Tuning a minibinder against a Streptomyces SH3 domain protein

The surface this binder covers, on an SH3 domain-containing protein from Streptomyces, is a patch of strands and neighbouring loops. It offers aromatic rings, aliphatic side chains, exposed backbone and a lysine. A 69-residue minibinder lies across it using two helices and a loop. All structures and binding outcomes here are computed, with none measured in the lab.

Target: MSVDRVEKVESTESTESTESSESAGTAAAVTTVAIDYYPVAPGVRLNVRSGPGTGYSVVKVLAEGVQVPIFCQTPGTSVSGPYGTSNIWDNIGGGQFVSDAYVHTGSDGYVASRCA

Starting design: SAKAKEDAFKEQMKPGMEEALKEGLIKKKDPSDSKYFMDYLIDALQEEPGIRTPEALLAGLKKLAAKKQ

Co-folded model of the target and the binder:
Amino acid sequence: MSVDRVEKVESTESTESTESSESAGTAAAVTTVAIDYYPVAPGVRLNVRSGPGTGYSVVKVLAEGVQVPIFCQTPGTSVSGPYGTSNIWDNIGGGQFVSDAYVHTGSDGYVASRCA
Amino acid sequence: SAKAKEDAFKEQMKPGMEEALKEGLIKKKDPSDSKYFMDYLIDALQEEPGIRTPEALLAGLKKLAAKKQ
């Protein structure tokens, strides 16, 4: 029964953009932005860099399990991590990028739009 | 676009960030610092998972301020 429950971490992006879990559920019209969050792999710390590659400066480090938003993804330096080797870098906002090899998206490919 | 999504997201979260500034929970490094928003938001995610509302952002920033790294 709970066959595929292990990492049901919001890996399916698409059509879920829906509604009404706000406290009252009857508030005036409100514009909300749906963004998917994905956790940093267990057992690692994740470098956040100023661009999509290991040649860009590290601007901060995130602990395991921290949920990051992915606004877009783009190819960059290949990195080996807990989820395999990947050249995908996740733009988490503010010009901050992380290697997808350390982020549990439930997929080896792209789960968000390309940055360009 | 990705930038449009980010800007809309920041606008949605803005009331929580403004309240945190008003309460002294965070501060800009200088008046012209425009990167403070996402810097603090990512830091707040270390305390509050999956911030989707201004209230959640404020809660994360309160926890961050209490630790006062």

The binder's first helix sets Lys5, Glu6 and Phe9 against target Phe71. Its second brings Met38, Ile42, Leu45 and Gln46 to the surface, with Asp43 forming a salt bridge to target Lys60. Ile51 and Arg52 follow in the loop, beside target Tyr37. Each trial changes the current lead, initially this design.

The first trial is Ile51Val, and the predicted direction for binding is downward. This loop residue hydrogen bonds to target Tyr37 through its backbone, and valine keeps that bond. The contacts do not explain the decline, and isoleucine stays.

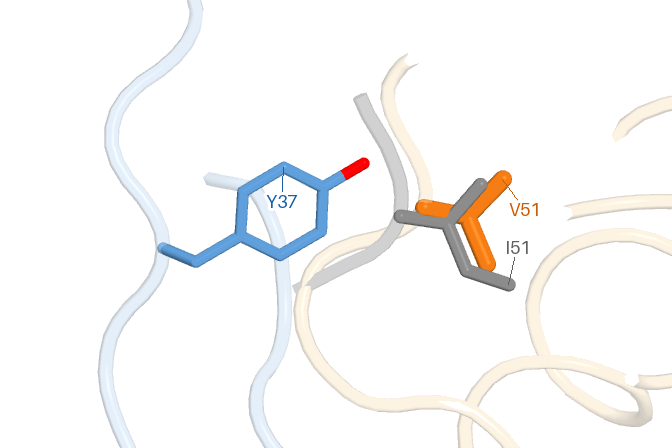
Ile51Val beside target Tyr37, with the old side chain gray, the new one orange and target residues blue. Dashes in these pictures mark polar contacts in a single prediction; only those that persist from model to model count as bonds in the text.

Given Ile42Val, in the second helix, the variant is expected to roughly equal the current lead. Isoleucine touches target Leu62, Pro69 and Ile92. Valine, one carbon smaller, keeps Leu62 and Ile92 and trades Pro69 for Lys60 and Gln96, while binder Leu45 picks up Pro69. The rearrangement seems to balance out, and the change is not kept.

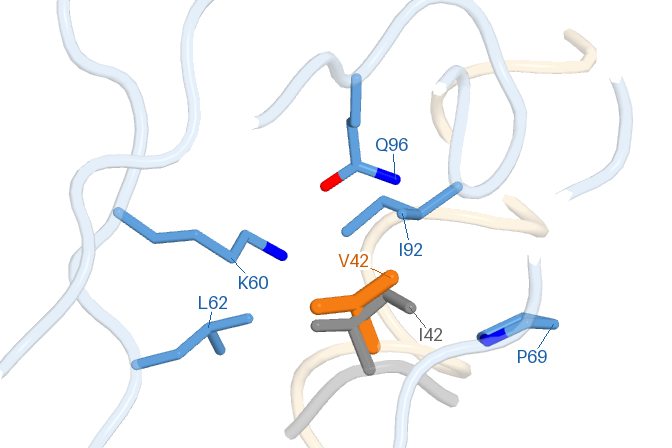
Ile42Val with target Lys60, Leu62, Pro69, Ile92 and Gln96.

Versus the current lead, Lys14Arg/Leu41Tyr is probably the stronger binder. Position 14, in the first helix, has no lasting target contact before or after. In the second helix, Leu41 has none either, but tyrosine reaches target Pro69, and aromatic rings often sit well against proline. That is a plausible source of the gain, though the two changes cannot be separated here. Both enter the current lead.

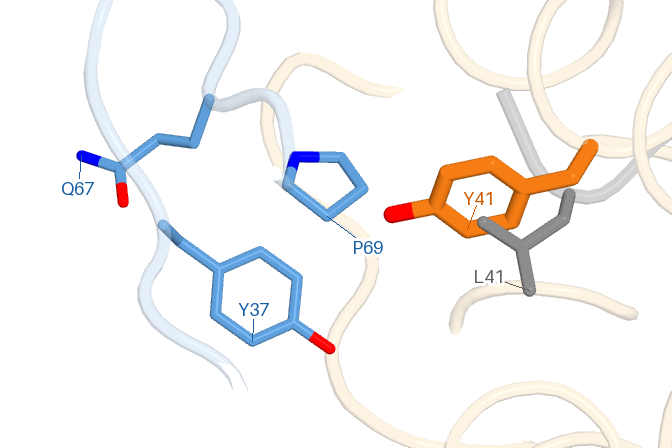
Leu41Tyr with target Tyr37, Gln67 and Pro69.

With Ile42Val on this new background, the modelled complex seems more tightly bound. Valine retains target Ile92 and Gln96 and lets go of Lys60. Next door, binder Tyr41 gains a hydrogen bond to target Tyr37 and contact with Phe71, while binder Gln12 bonds to the backbone of target Val33. The smaller residue may let the tyrosine settle, which would explain why the same change made little difference earlier. Val42 is carried forward.

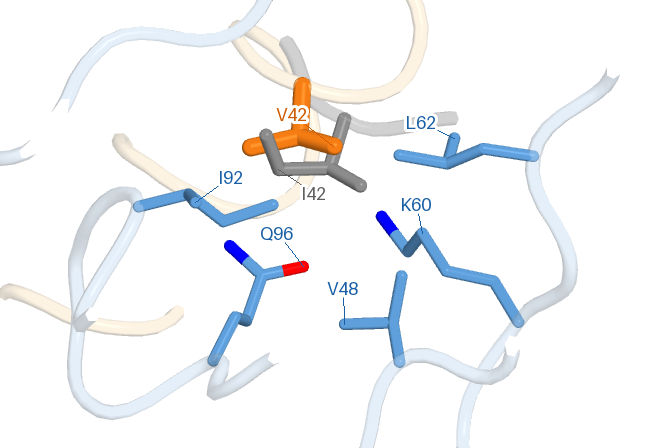
Ile42Val with target Lys60, Leu62, Ile92 and Gln96.

Next comes Lys5Leu, and predicted binding stays about level. This first-helix position moves from target Val33 to Phe71, and binder Gln12 adds contact with Val33. One nonpolar contact seems to substitute for another, so the current lead keeps its lysine.

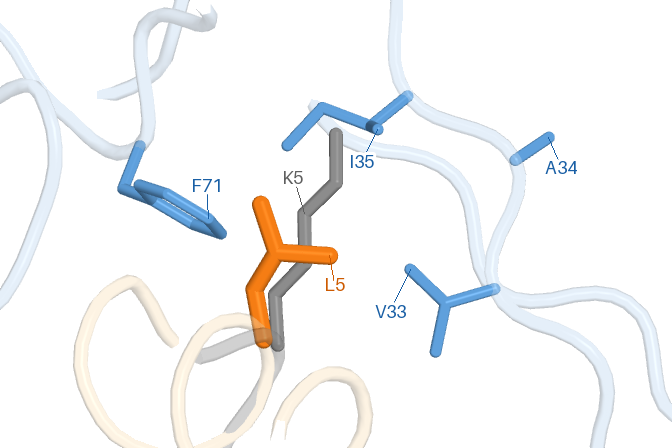
Lys5Leu with target Val33, Ala34, Ile35 and Phe71.

Given Leu45Trp, the variant is expected to fall far short of the current lead. Leucine rests against target Tyr37 from the second helix. Tryptophan also reaches target Leu62, Ile92 and the stretch from Val66 to Pro69, while binder Val42 loses target Gln96. Touching more is not necessarily fitting better, and the large ring may disturb how the helix sits.

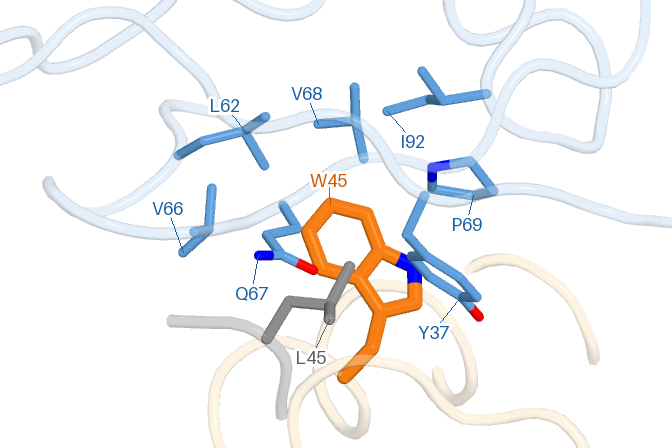
Leu45Trp with target Tyr37, Leu62, Val66 through Pro69, and Ile92.

Against the same lead, Leu45Gly is probably a much weaker binder. Without a side chain, the position loses target Tyr37 and only grazes Val66. Glycine also tends to loosen helices, so both lost packing and added flexibility could contribute.

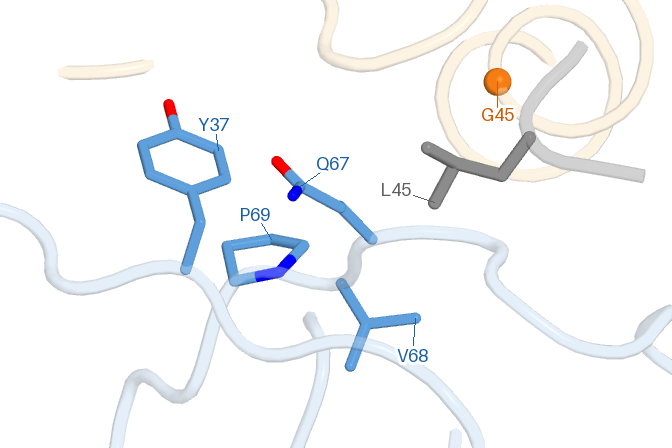
Leu45Gly with target Tyr37, Gln67, Val68 and Pro69.

With Leu45Pro, the predicted complex seems far more loosely bound. Where leucine met target Tyr37, there are now no reliable contacts to read, because the binder cannot be placed with confidence. Proline lacks the backbone hydrogen a helix needs and may distort this one. Leu45 remains.

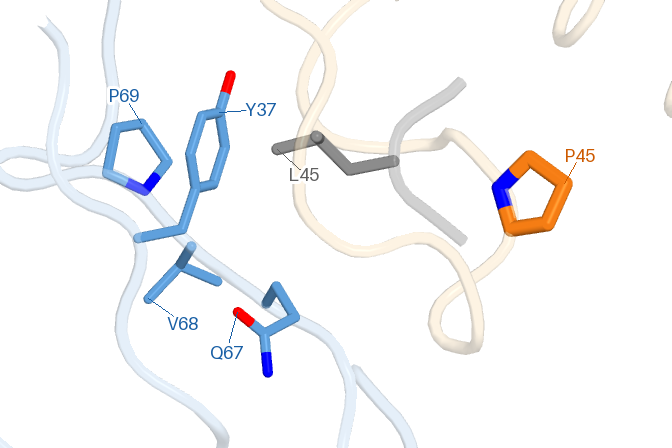
Leu45Pro laid onto the earlier design's pose, with target Tyr37, Gln67, Val68 and Pro69.

For Met38Leu, predicted binding goes down. From the second helix, methionine lies against target Phe71, Gly93 and Gly94, with a backbone hydrogen bond to Gln96. Leucine keeps all but Phe71, and binder Glu6 loses target Gly93. Methionine's longer, unbranched chain appears better able to cross the glycines and reach the ring, and it stays.

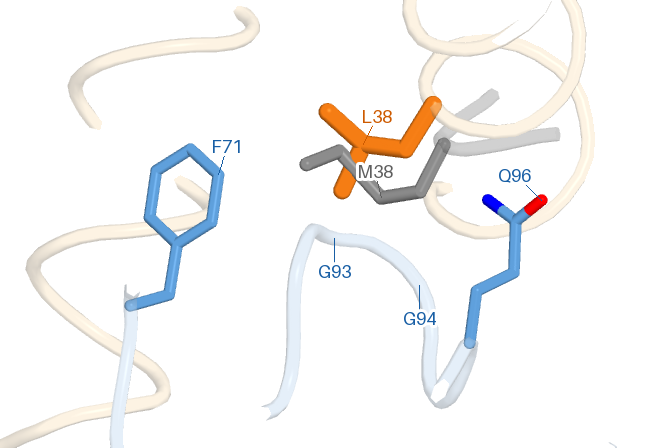
Met38Leu with target Phe71, Gly93, Gly94 and Gln96.

Given Glu19Lys, the variant is expected to surpass the current lead. Neither residue makes a lasting target contact from this spot in the first helix, so the contacts offer no explanation. Reversing the charge might affect long-range electrostatics or the binder's own fold. Lys19 joins the current lead.

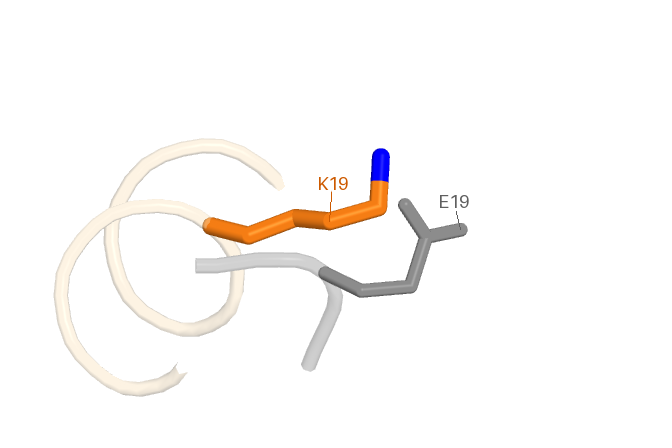
Glu19Lys, with no target residue close enough to be drawn.

Compared with that lead, Val42Ile is probably much the weaker binder. Isoleucine adds target Leu62 to valine's Lys60, Ile92 and Gln96, and new hydrogen bonds form further along the binder. However, binder Tyr41 and Leu45 lose their respective bond and contact with target Tyr37, and binder Arg52 loses its bond to target Ile35. This again suggests that, with tyrosine next door, the extra carbon upsets the fit. Valine is retained.

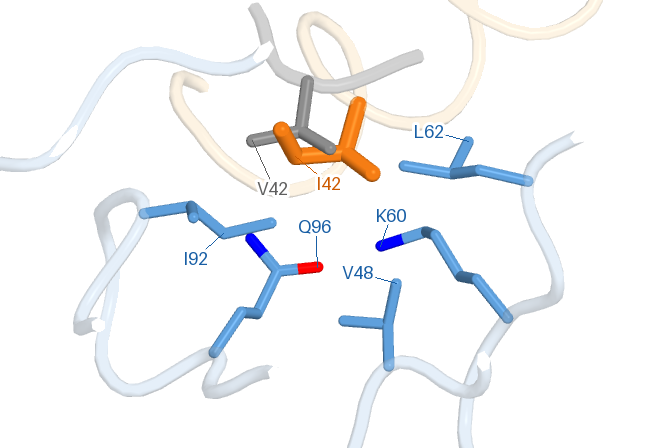
Val42Ile with target Lys60, Leu62, Ile92 and Gln96.

With Gln46Trp, the modelled complex seems much more loosely bound. Glutamine leans on target Leu62 from the second helix, whereas the tryptophan variant has no dependable placement. A rigid double ring may be too bulky here, though that is only a guess, and the change is dropped.

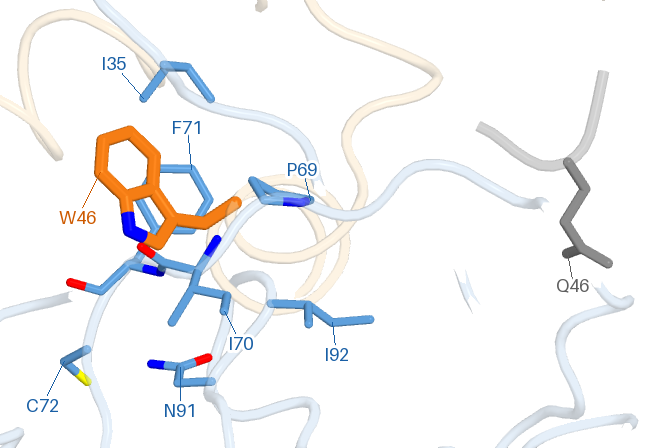
Gln46Trp laid onto the earlier design's pose, with target residues including Ile35, Pro69, Phe71 and Ile92.

The next trial is Gly50Ala, and predicted binding moves downward. The loop glycine just brushes target Tyr37 and Gln67, and alanine makes firmer contact with Gln67. The first helix gains contacts too, but target Tyr37 loses its bond to binder Tyr41 and its contact with Leu45. The loop may need glycine's small size or backbone freedom, so it is left alone.

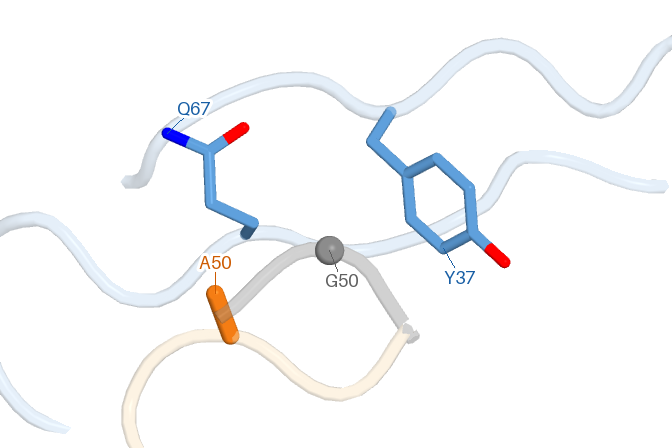
Gly50Ala with target Tyr37 and Gln67.

Given Leu45Tyr/Arg52Lys, the variant is expected to trail the current lead. Tyr45 keeps target Tyr37, adds Val66, Val68 and Pro69, and bonds to the backbone of Ile92. Lys52 touches target Ile35 and Tyr37 but lacks arginine's hydrogen bond to the Ile35 backbone. Binder Met38 and Asp39 also lose their backbone bonds to the target. Either change could be responsible, and neither is kept.

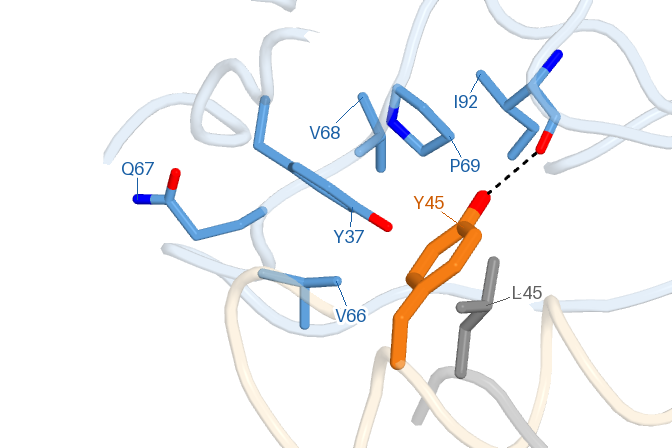
Leu45Tyr with target Tyr37, Val66 through Pro69, and Ile92.

Versus the current lead, Tyr41Ser is probably a far weaker binder. Tyrosine hydrogen bonds to target Tyr37 and touches Pro69 and Phe71. Serine holds none of these, and the binder shifts position. A hydroxyl alone seems insufficient without the ring that carries it to the target and supplies the packing. Tyr41 stays.

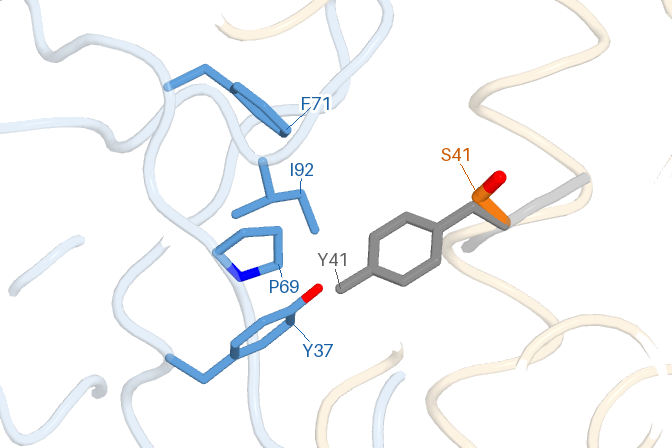
Tyr41Ser with target Tyr37, Pro69, Phe71 and Ile92.

With Leu45Val/Arg52Trp, the predicted complex seems far looser. Position 45 moves from target Tyr37 to Val66. Trp52 still touches Tyr37 and adds Gln67, but its backbone partner for hydrogen bonding is now target Gln67 instead of Ile35. Binder Tyr41 and Ile51 both lose their bonds to Tyr37. The disruption around that ring may explain the result, though the two changes share the blame, and both are discarded.

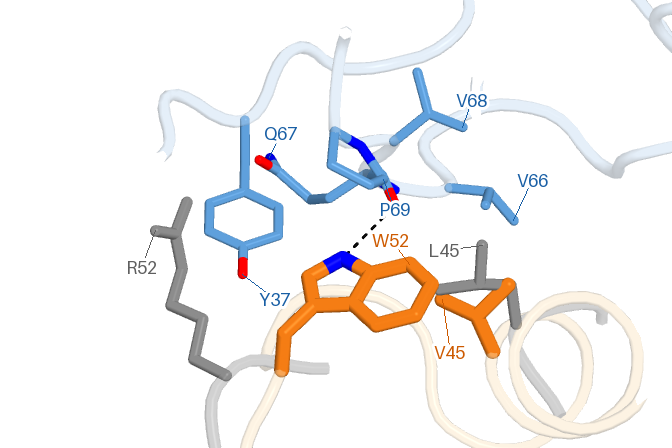
Leu45Val/Arg52Trp, with the old binder laid onto the new pose, beside target Tyr37 and Val66 through Pro69.

For Met38Val/Arg52Phe, predicted binding falls sharply. Val38 touches target Gly93, Gly94 and Gln96 but misses Phe71, as leucine did, and loses the backbone bond to Gln96. Phe52 keeps target Tyr37, but its side chain cannot hydrogen bond to Ile35. Binder Val42 also loses target Ile92 and Gln96. The effects cannot be separated, and the pair is set aside.

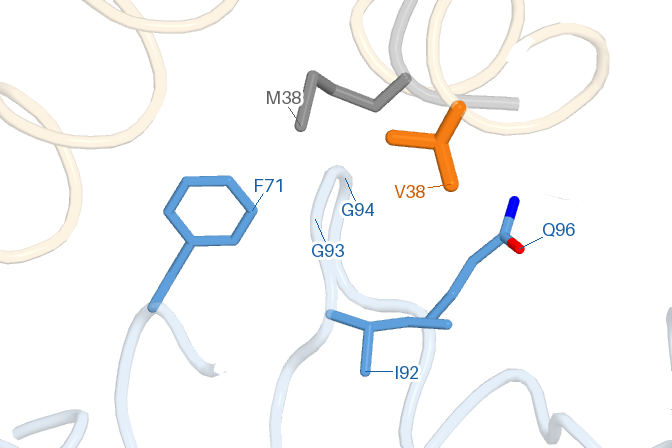
Met38Val with target Phe71, Ile92, Gly93, Gly94 and Gln96.

Given Gln46Ala, the variant is expected to fall short of the current lead. Alanine touches target Lys60 in place of Leu62. Despite gains along the first helix, binder Gln12, Asp39 and Tyr41 all lose hydrogen bonds to the target. Glutamine's intermediate size may help seat the binder, and it stays.

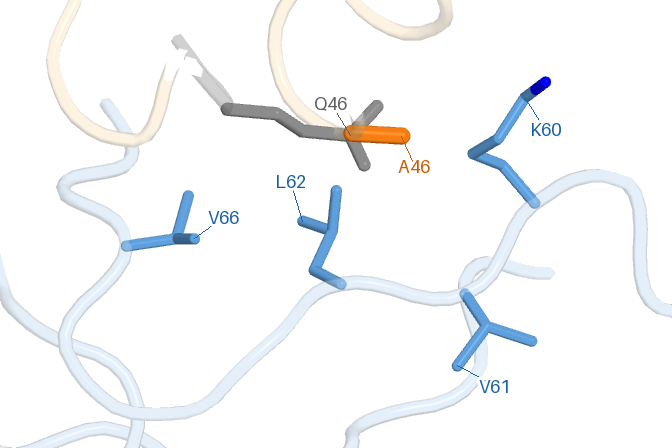
Gln46Ala with target Lys60, Val61, Leu62 and Val66.

The best design overall carries Lys14Arg/Glu19Lys/Leu41Tyr/Ile42Val. It has a confidently modelled interface and is predicted to bind far better than the starting design.

Final design: SAKAKEDAFKEQMRPGMEKALKEGLIKKKDPSDSKYFMDYYVDALQEEPGIRTPEALLAGLKKLAAKKQ

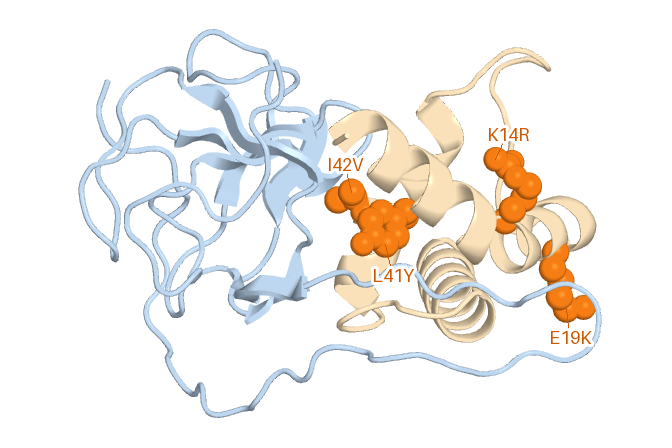
The whole final complex, with the target pale blue, the binder pale orange and side chains that differ from the start as orange spheres.

For this target, the predictions favor a close fit around its Tyr37, Pro69 and Phe71. On the binder, that means tyrosine at 41 to reach all three, a compact valine beside it at 42, and leucine at 45 against target Tyr37. Methionine suits 38, where it spans the target's glycines and Phe71, and a medium-sized glutamine suits 46. The loop does best with Gly50, Ile51 and Arg52, although the arginine is only ever replaced alongside another change.

Binder Glu6, Phe9 and the Asp43 salt bridge also support the modelled interface but go untested. Position 5 accepts lysine or leucine, and lysine is preferred to glutamate at 19 without any direct contact. The predictions argue against tryptophan at 45 or 46, glycine or proline at 45, trimming side chains at 41 or 46, and picking up extra contacts at the expense of those around target Tyr37.